A binder for coenzyme PQQ synthesis protein D (PqqD) faces two kinds of chemistry at this site. A strand offers backbone groups that need well-aligned hydrogen-bond partners, while the neighbouring helices mix greasy, polar and charged side chains. The binder here was a 124-residue nanobody.

Target sequence: MKIKNGFAKRKIADSNIVVPVGRATNDFNGMITLNDSGSFFWDCLTHETTIDKVVEKVISEYDIDTETAKRDIEKFIKMLEDNNLLEK

Starting nanobody: EVQLVESGGGVVQPGGSLRLSCAASGFTISSYSMYWYRQAAGIERELIASIDKGGTILYADSVKGRFTISRDNSENTMYLQMNSLRAEDTGLYYCVKGTARPRFNAQVLDFDHWGQGTLVTVSS

Co-folded model of the target and the binder:
């Protein structure tokens, strides 16, 4: 799985903001703001990966258990799916 | 029935000032996140300022210190005071209504309505 092409993440006024570019502007009428954790998850998903690989990255970076990391990542992935941002 | 009507655009010399207005109808402006976007020819739309329902304000780095967003809830109107204008500020300026959907570690902002835009031209 990975995030679809056509989205740019930028830091504006201390916020991580994701906007569509190119063709994606026709498919997404809005933007996404991310906190630091959301920005980290986004970066983990910009290349083809699996939930288990993302969990490994998260637990190496944050002091949380595997079950909590998996639930948090699954919630973030659901947000991406619900907004049509994810390649299966 | 939601409408956003921008006004106050015009032609101004570099270093000049303009005040844009966004008159809202069909909703209460203080209940939503409101945005100013601009679009220069040949480039994508750029977020320049926002004010959320709690009064939190953000500015793009390109306009910070020169532009001031505000709202008048009694007039249901948002403003953009633009000072020290530069040629690169030339563009069509849009008022945007956003509805925030909180998500885990994210906020998805749906841009429900866009105004028609008001043109700002900065040239000597």
């Amino acid at each position: 799985m990975k995030i679809k092409n056509g989205f740019a993440k930028r830091k504006i006024a201390d916020s991580n903001i994701v906007v569509p570019v190119g063709r994606a502007t026709n498919d997404f009428n809005g933007m996404i703001t991310l906190n630091d954790s959301g920005s980290f998850f986004w970066d983990c998903l910009t290349h083809e990966t699996t939930i288990d690989k993302v969990v490994e990255k998260v637990i190496s970076e944050y002091d949380i258990d595997t079950e909590t990391a998996k639930r948090d990542i699954e919630k973030f992935i659901k947000m991406l799916e619900d907004n049509n941002l994810l390649e299966k | 029935e939601v409408q956003l009507v921008e006004s106050g655009g015009g032609v101004v010399q570099p270093g000049g000032s303009l005040r844009l207005s966004c008159a809202a109808s069909g909703f209460t402006i203080s209940s939503y996140s409101m945005y100013w976007y601009r679009q220069a020819a040949g480039i994508e739309r750029e977020l320049i300022a926002s004010i959320d329902k709690g009064g939190t304000i953000l500015y793009a780095d390109s306009v910070k210190g020169r532009f001031t967003i505000s709202r008048d809830n009694s007039e249901n109107t948002m403003y953009l005071q633009m000072n020290s204008l530069r040629a690169e500020d030339t563009g069509l300026y849009y008022c945007v209504k956003g509805t925030a959907r909180p998500r885990f570690n994210a906020q998805v902002l749906d841009f429900d309505h866009w105004g028609q835009g008001t043109l700002v031209t900065v040239s000597s």

All structures and outcomes below were computed, and none was checked by experiment. Residues are numbered sequentially along each chain, not by an antibody scheme. Each candidate was built on the best design so far, and changes lay in the nanobody's third binding loop, CDR3, unless noted.

## Candidate 1: N105S

In the N105S variant, the binder's predicted hold on the target was weaker. Asn105 had rested against the target's Asn35, with hydrogen bonds that included a backbone pairing. Serine may be too small to fill that space, though the variant could not be placed reliably.

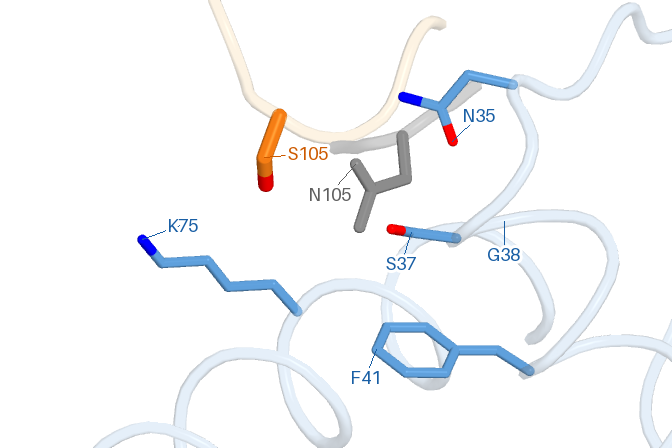
N105S laid onto the earlier pose, with the old side chain gray, the new one orange, and target Asn35, Ser37 and Phe41 blue. Here and below, any dashes link polar atoms that lie close in one sampled model; the discussion ignores those that don't recur across predictions.

## Candidate 2: R101Q

The binder carrying R101Q was predicted to underperform the starting design. Arg101 had hydrogen-bonded to Asn83 on a target helix. No trustworthy pose emerged with glutamine, leaving the cause unclear.

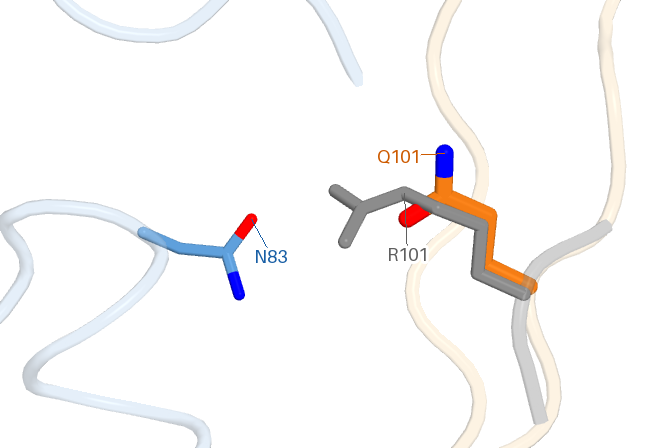
R101Q beside target Asn83.

## Candidate 3: F111M

Against the starting design, F111M lost on predicted affinity. Phe111 had covered the target's Asn29, Gly30 and Met31 while its backbone bonded to Asn29. The variant's pose was uncertain, but flexible methionine plausibly covers this patch less well than a flat ring.

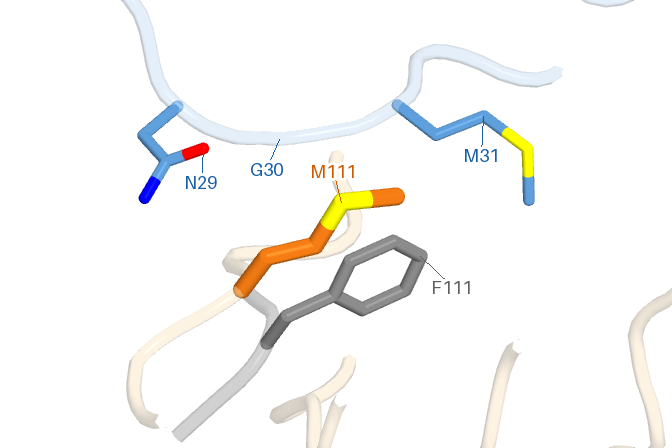
F111M with target Asn29, Gly30 and Met31.

## Candidate 4: L109I

L109I made predicted binding stronger and was carried forward. Both residues paired with the backbone of the target's Met31 and packed against it, so the contacts do not explain the gain. Isoleucine branches close to the backbone and favors extended conformations, which may have steadied the pairing.

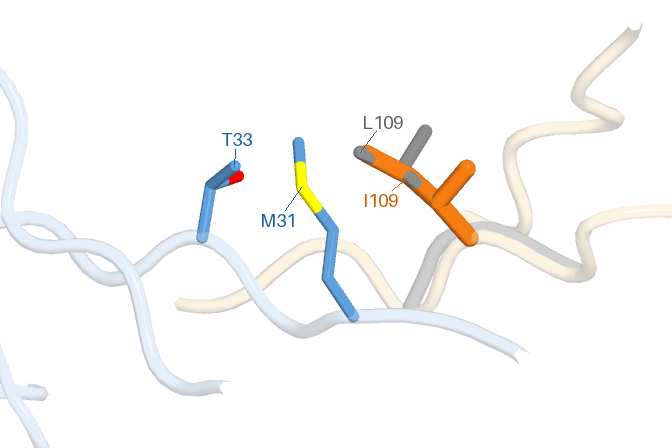
L109I near target Met31 and Thr33.

## Candidate 5: Q107Y

With Q107Y in place, the binder roughly matched the best design so far in modelled binding, and glutamine stayed. Either residue made a backbone hydrogen bond with the target's Thr33, an interaction that needs no particular side chain.

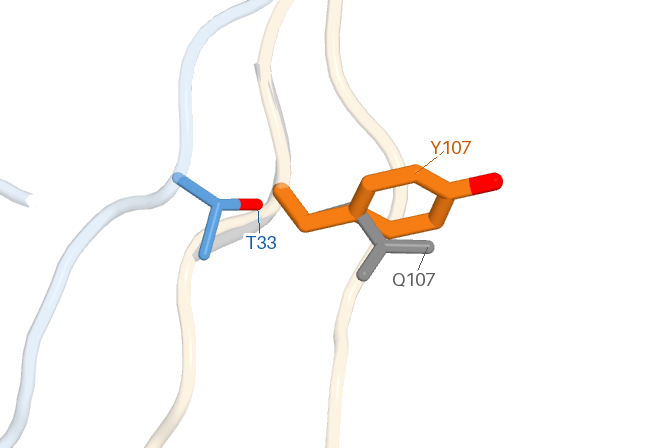
Q107Y beside target Thr33.

## Candidate 6: R101N

In the R101N variant, the predicted hold was essentially unchanged, so arginine remained. Asparagine lost the bond to the target's Asn83 and found no lasting partner. Meanwhile, binder Phe104 gained contact with target Phe41, and binder Asn105 with target Ser37. Either those contacts compensated or the lost bond mattered little, and it remains unclear why glutamine fared worse.

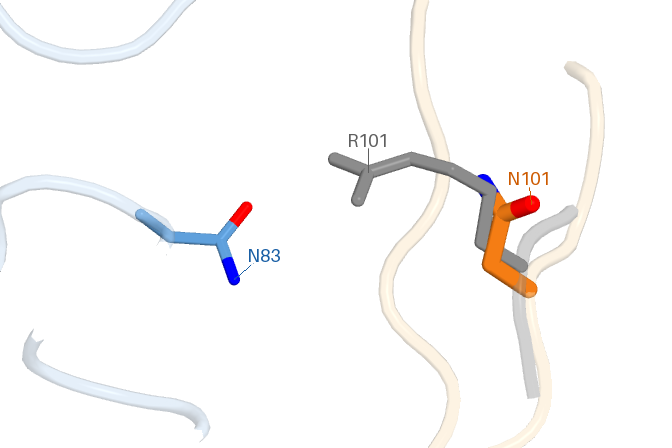
R101N near target Asn83.

## Candidate 7: V108S

Carrying V108S, the binder fell far below the best design so far in predicted binding. Val108 had nestled against the target's Phe28, Met79 and Asn83. The variant had no dependable pose, and small, polar serine probably suits this largely greasy patch poorly.

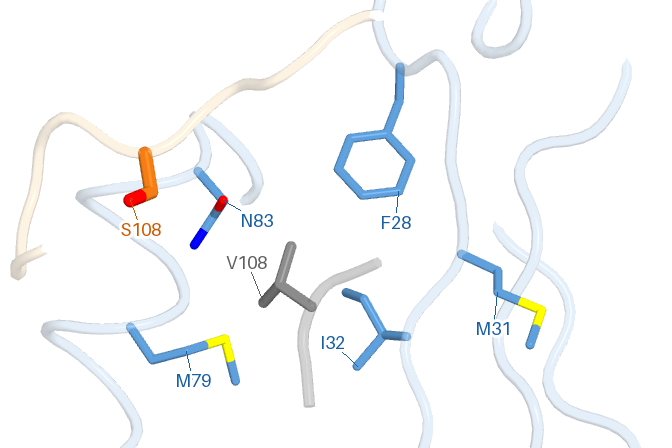
V108S laid onto the earlier pose, among target Phe28, Ile32, Met79 and Asn83.

## Candidate 8: F104R and Q107T

Together, F104R and Q107T won on predicted affinity, and both were kept. Phe104 had leaned on the target's Asp72 and Lys75. Arginine formed a salt bridge with Asp72 and used its backbone to bond to target Asn35, while Thr107 preserved the pairing with target Thr33.

Nearby, binder Asn105 traded some contacts with Asn35 for the target's Ser37 and Phe41, and binder Arg103 eased off target Met79. A polar residue may suit the charged helix surface, and threonine favors strands, but neither change was tested alone.

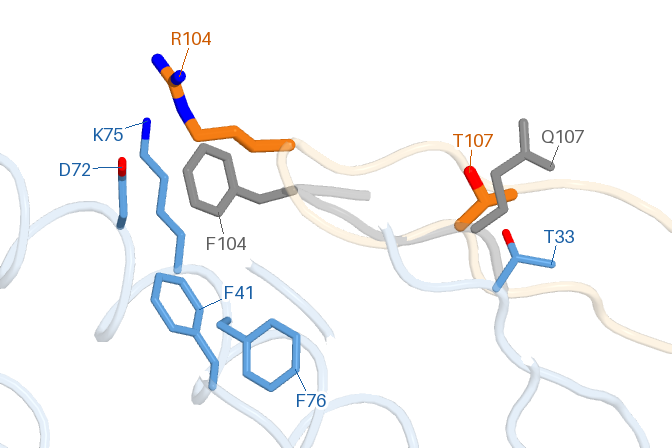
F104R and Q107T with target Thr33, Phe41, Asp72 and Lys75.

## Candidate 9: R104H

R104H made predicted binding about the same and was not adopted. Histidine replaced the salt bridge with a hydrogen bond to target Asp72 and also touched Lys75. Binder Arg103 and Asn105 returned to their earlier contacts. A polar partner for Asp72 may therefore be enough.

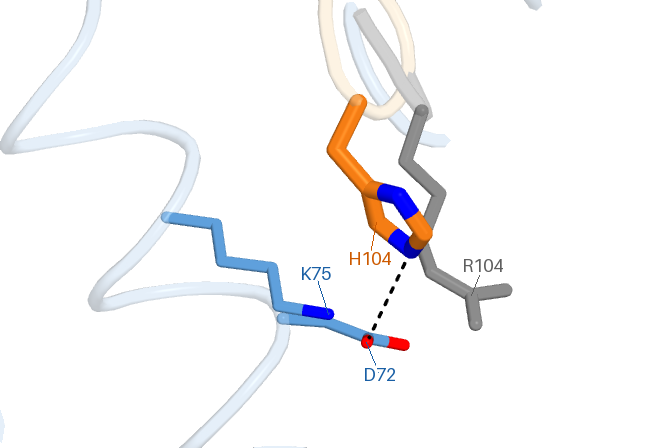
R104H beside target Asp72 and Lys75.

## Candidate 10: T107L

With T107L, the binder was predicted to perform about as well as the best design so far, which kept threonine. The backbone bond to target Thr33 survived. Binder Arg104 lost its bond to target Asn35, while binder Arg103 and Asn105 resumed their starting contacts. The tie suggests that threonine's strand preference was not decisive.

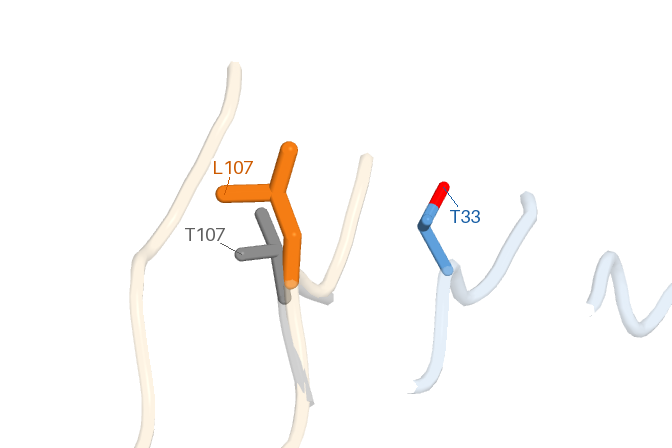
T107L next to target Thr33.

## Candidate 11: I109P

In the I109P variant, the modelled hold was far weaker. Ile109 had paired with the backbone of the target's Met31. Proline has no amide hydrogen to donate and fits strands badly, so it probably broke that pairing, although no reliable pose was available to show it.

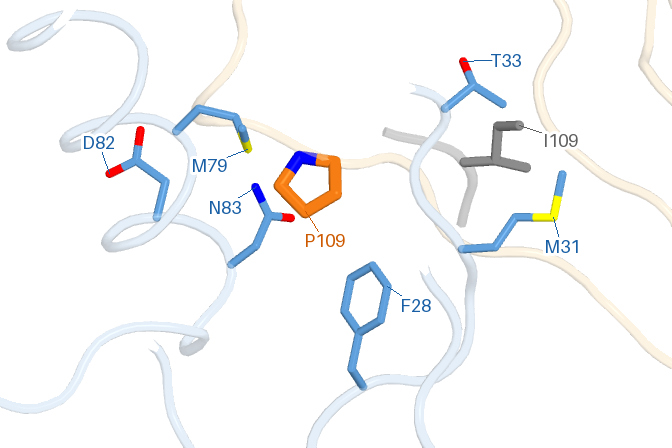
I109P laid onto the earlier pose, near target Phe28, Met31 and Thr33.

## Candidate 12: R101H and F111S

The binder carrying R101H and F111S was predicted to underperform the best design so far by a wide margin. Arg101 had bonded to target Asn83 and Phe111 had covered target Asn29 through Met31, but their replacements could not be positioned with confidence. Losing the ring is a plausible cause, though this candidate cannot separate the two changes.

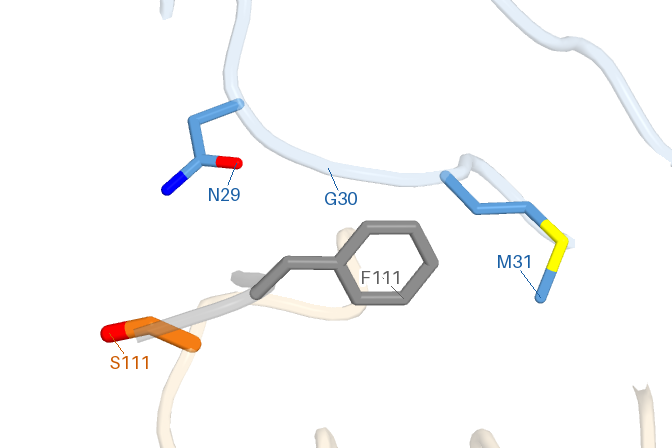
F111S with target Asn29, Gly30 and Met31.

## Candidate 13: D110N

Against the best design so far, D110N roughly tied on predicted affinity and was set aside. Asp110 only grazed the target's Asn29 and Gly30, and asparagine brushed those plus Phe28 and Asn83. The negative charge seemed to matter little at such a loosely engaged position.

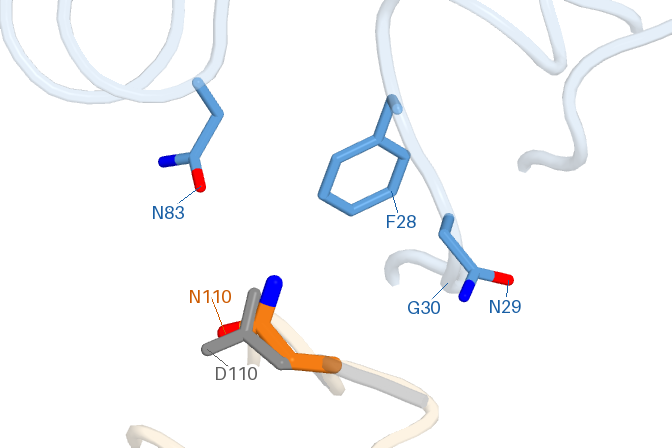
D110N among target Phe28, Asn29, Gly30 and Asn83.

## Candidate 14: R103Y

R103Y strengthened computed binding and was carried forward. Arg103 had scarcely reached the target's Met79, whereas tyrosine packed against it and hydrogen-bonded to Asn83. Those target residues sit about one helical turn apart, and a ring tipped with a hydroxyl seems well suited to such a greasy and polar pair.

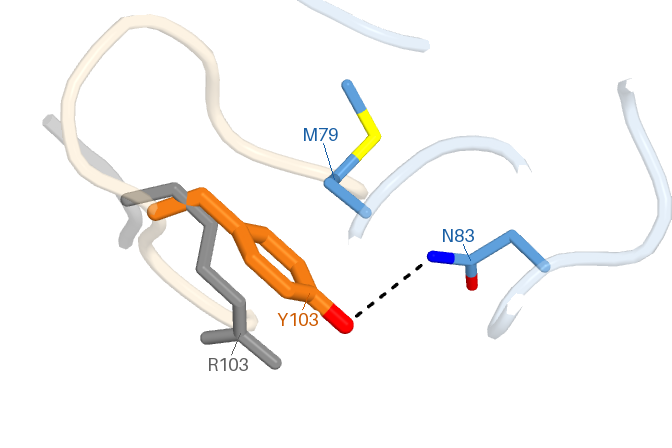
R103Y beside target Met79 and Asn83.

## Candidate 15: V108Y

With V108Y in place, predicted binding stayed about level, and valine was retained. By now Val108 touched target Met79 and Asn83. Tyrosine added Phe28, Ile32 and Leu85, and binder Ala106 also met Met79. The patch apparently had room for a ring, but the extra contact brought no clear benefit.

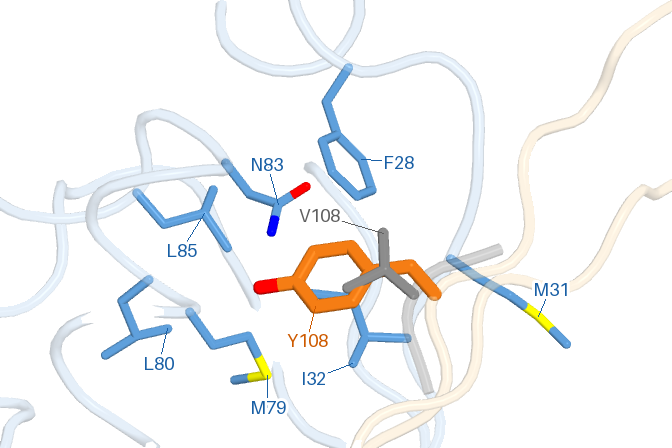
V108Y among target Phe28, Ile32, Met79, Asn83 and Leu85.

## Candidate 16: N105Y

In the N105Y variant, the predicted hold was much the same, so asparagine stayed. Tyrosine kept the backbone bond to target Asn35 and the packing against Phe41 and Phe76. It spread onto Asn35, Ser37 and Asp72, hydrogen-bonding to Asp72 instead of Ser37. Binder Arg104 lost its salt bridge to that aspartate, so gains and losses may have cancelled.

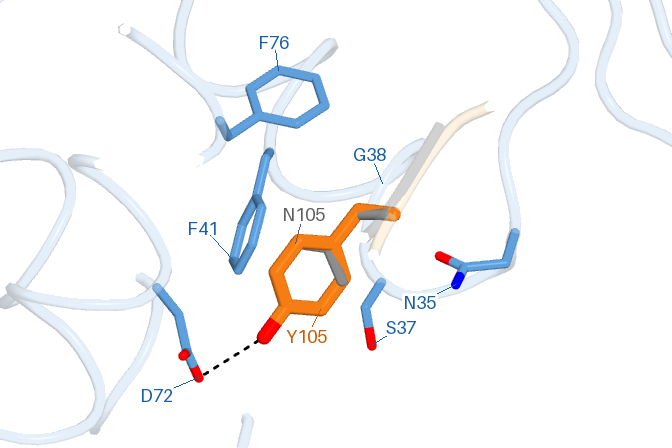
N105Y with target Asn35, Ser37, Phe41, Asp72 and Phe76.

## Candidate 17: F111S

Carrying F111S, the binder trailed far behind the best design so far in predicted binding. Serine kept the backbone pairing with target Asn29 but lost the other bond to it and the packing across Asn29, Gly30 and Met31. Trp114, in the binder's framework, also lost its bond to Asn29. The ring appears to organize this end of the interface, and its removal could account for the earlier result with R101H and F111S.

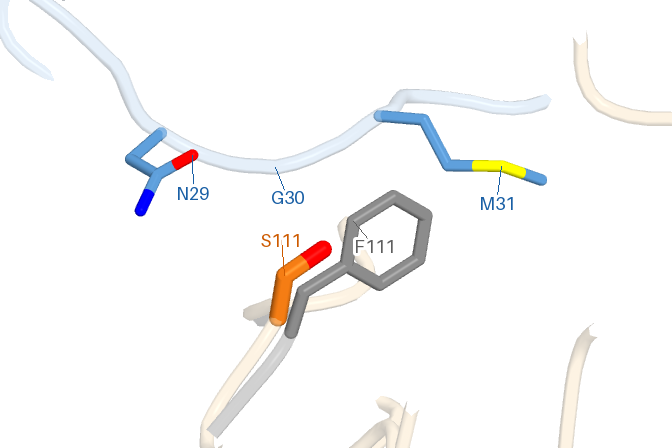
F111S beside target Asn29, Gly30 and Met31.

## Candidate 18: L58V and Y103D

The combination of L58V and Y103D lost on predicted affinity and was dropped. In CDR2, Val58 touched the target's Ile12 as leucine had. Asp103 gave up tyrosine's contacts with target Met79 and Asn83 for a salt bridge with Lys75, and binder Asn105 lost its bond to target Ser37. The contacts point toward Y103D, but a cost from L58V cannot be excluded.

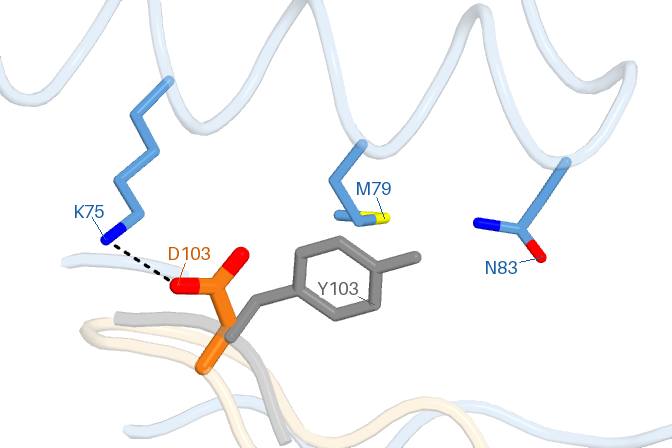
Y103D near target Lys75, Met79 and Asn83.

## The resulting design

The best design overall was candidate 14, combining R103Y, F104R, Q107T and L109I. It ranked far above the start in predicted binding, with moderate confidence in the modelled interface.

Final sequence: EVQLVESGGGVVQPGGSLRLSCAASGFTISSYSMYWYRQAAGIERELIASIDKGGTILYADSVKGRFTISRDNSENTMYLQMNSLRAEDTGLYYCVKGTARPYRNATVIDFDHWGQGTLVTVSS

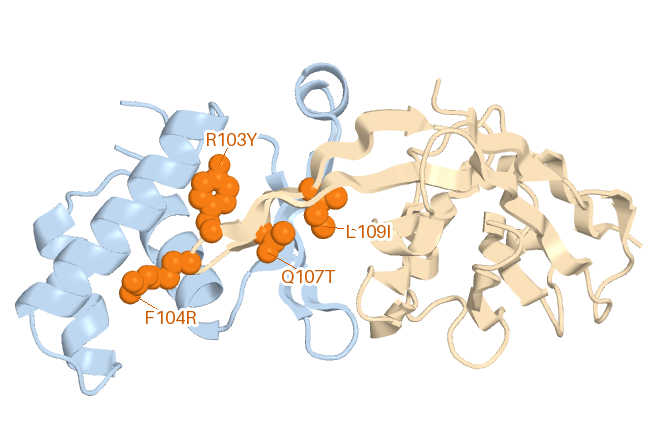
The final complex, with the target pale blue, the binder pale orange and side chains that differ from the start as orange spheres.

## What this target wants

The predictions favor a CDR3 that runs along the target's strand, with binder positions 105, 107, 109 and 111 pairing backbone to backbone with target Asn35, Thr33, Met31 and Asn29. Along this stretch they prefer isoleucine at 109, phenylalanine at 111, asparagine or tyrosine at 105, and a side chain with nonpolar surface, such as valine or tyrosine, at 108.

Against the helices, they favor tyrosine at binder position 103 to meet target Met79 and Asn83 and, less certainly, arginine or histidine at 104 to meet target Asp72. Binder positions 107 and 110 tolerated the changes tried, while 101 accepted asparagine in place of arginine but not glutamine.

The predictions argue most strongly against proline at 109 and serine at 108 or 111, and also against serine at 105, methionine at 111 and possibly aspartate at 103.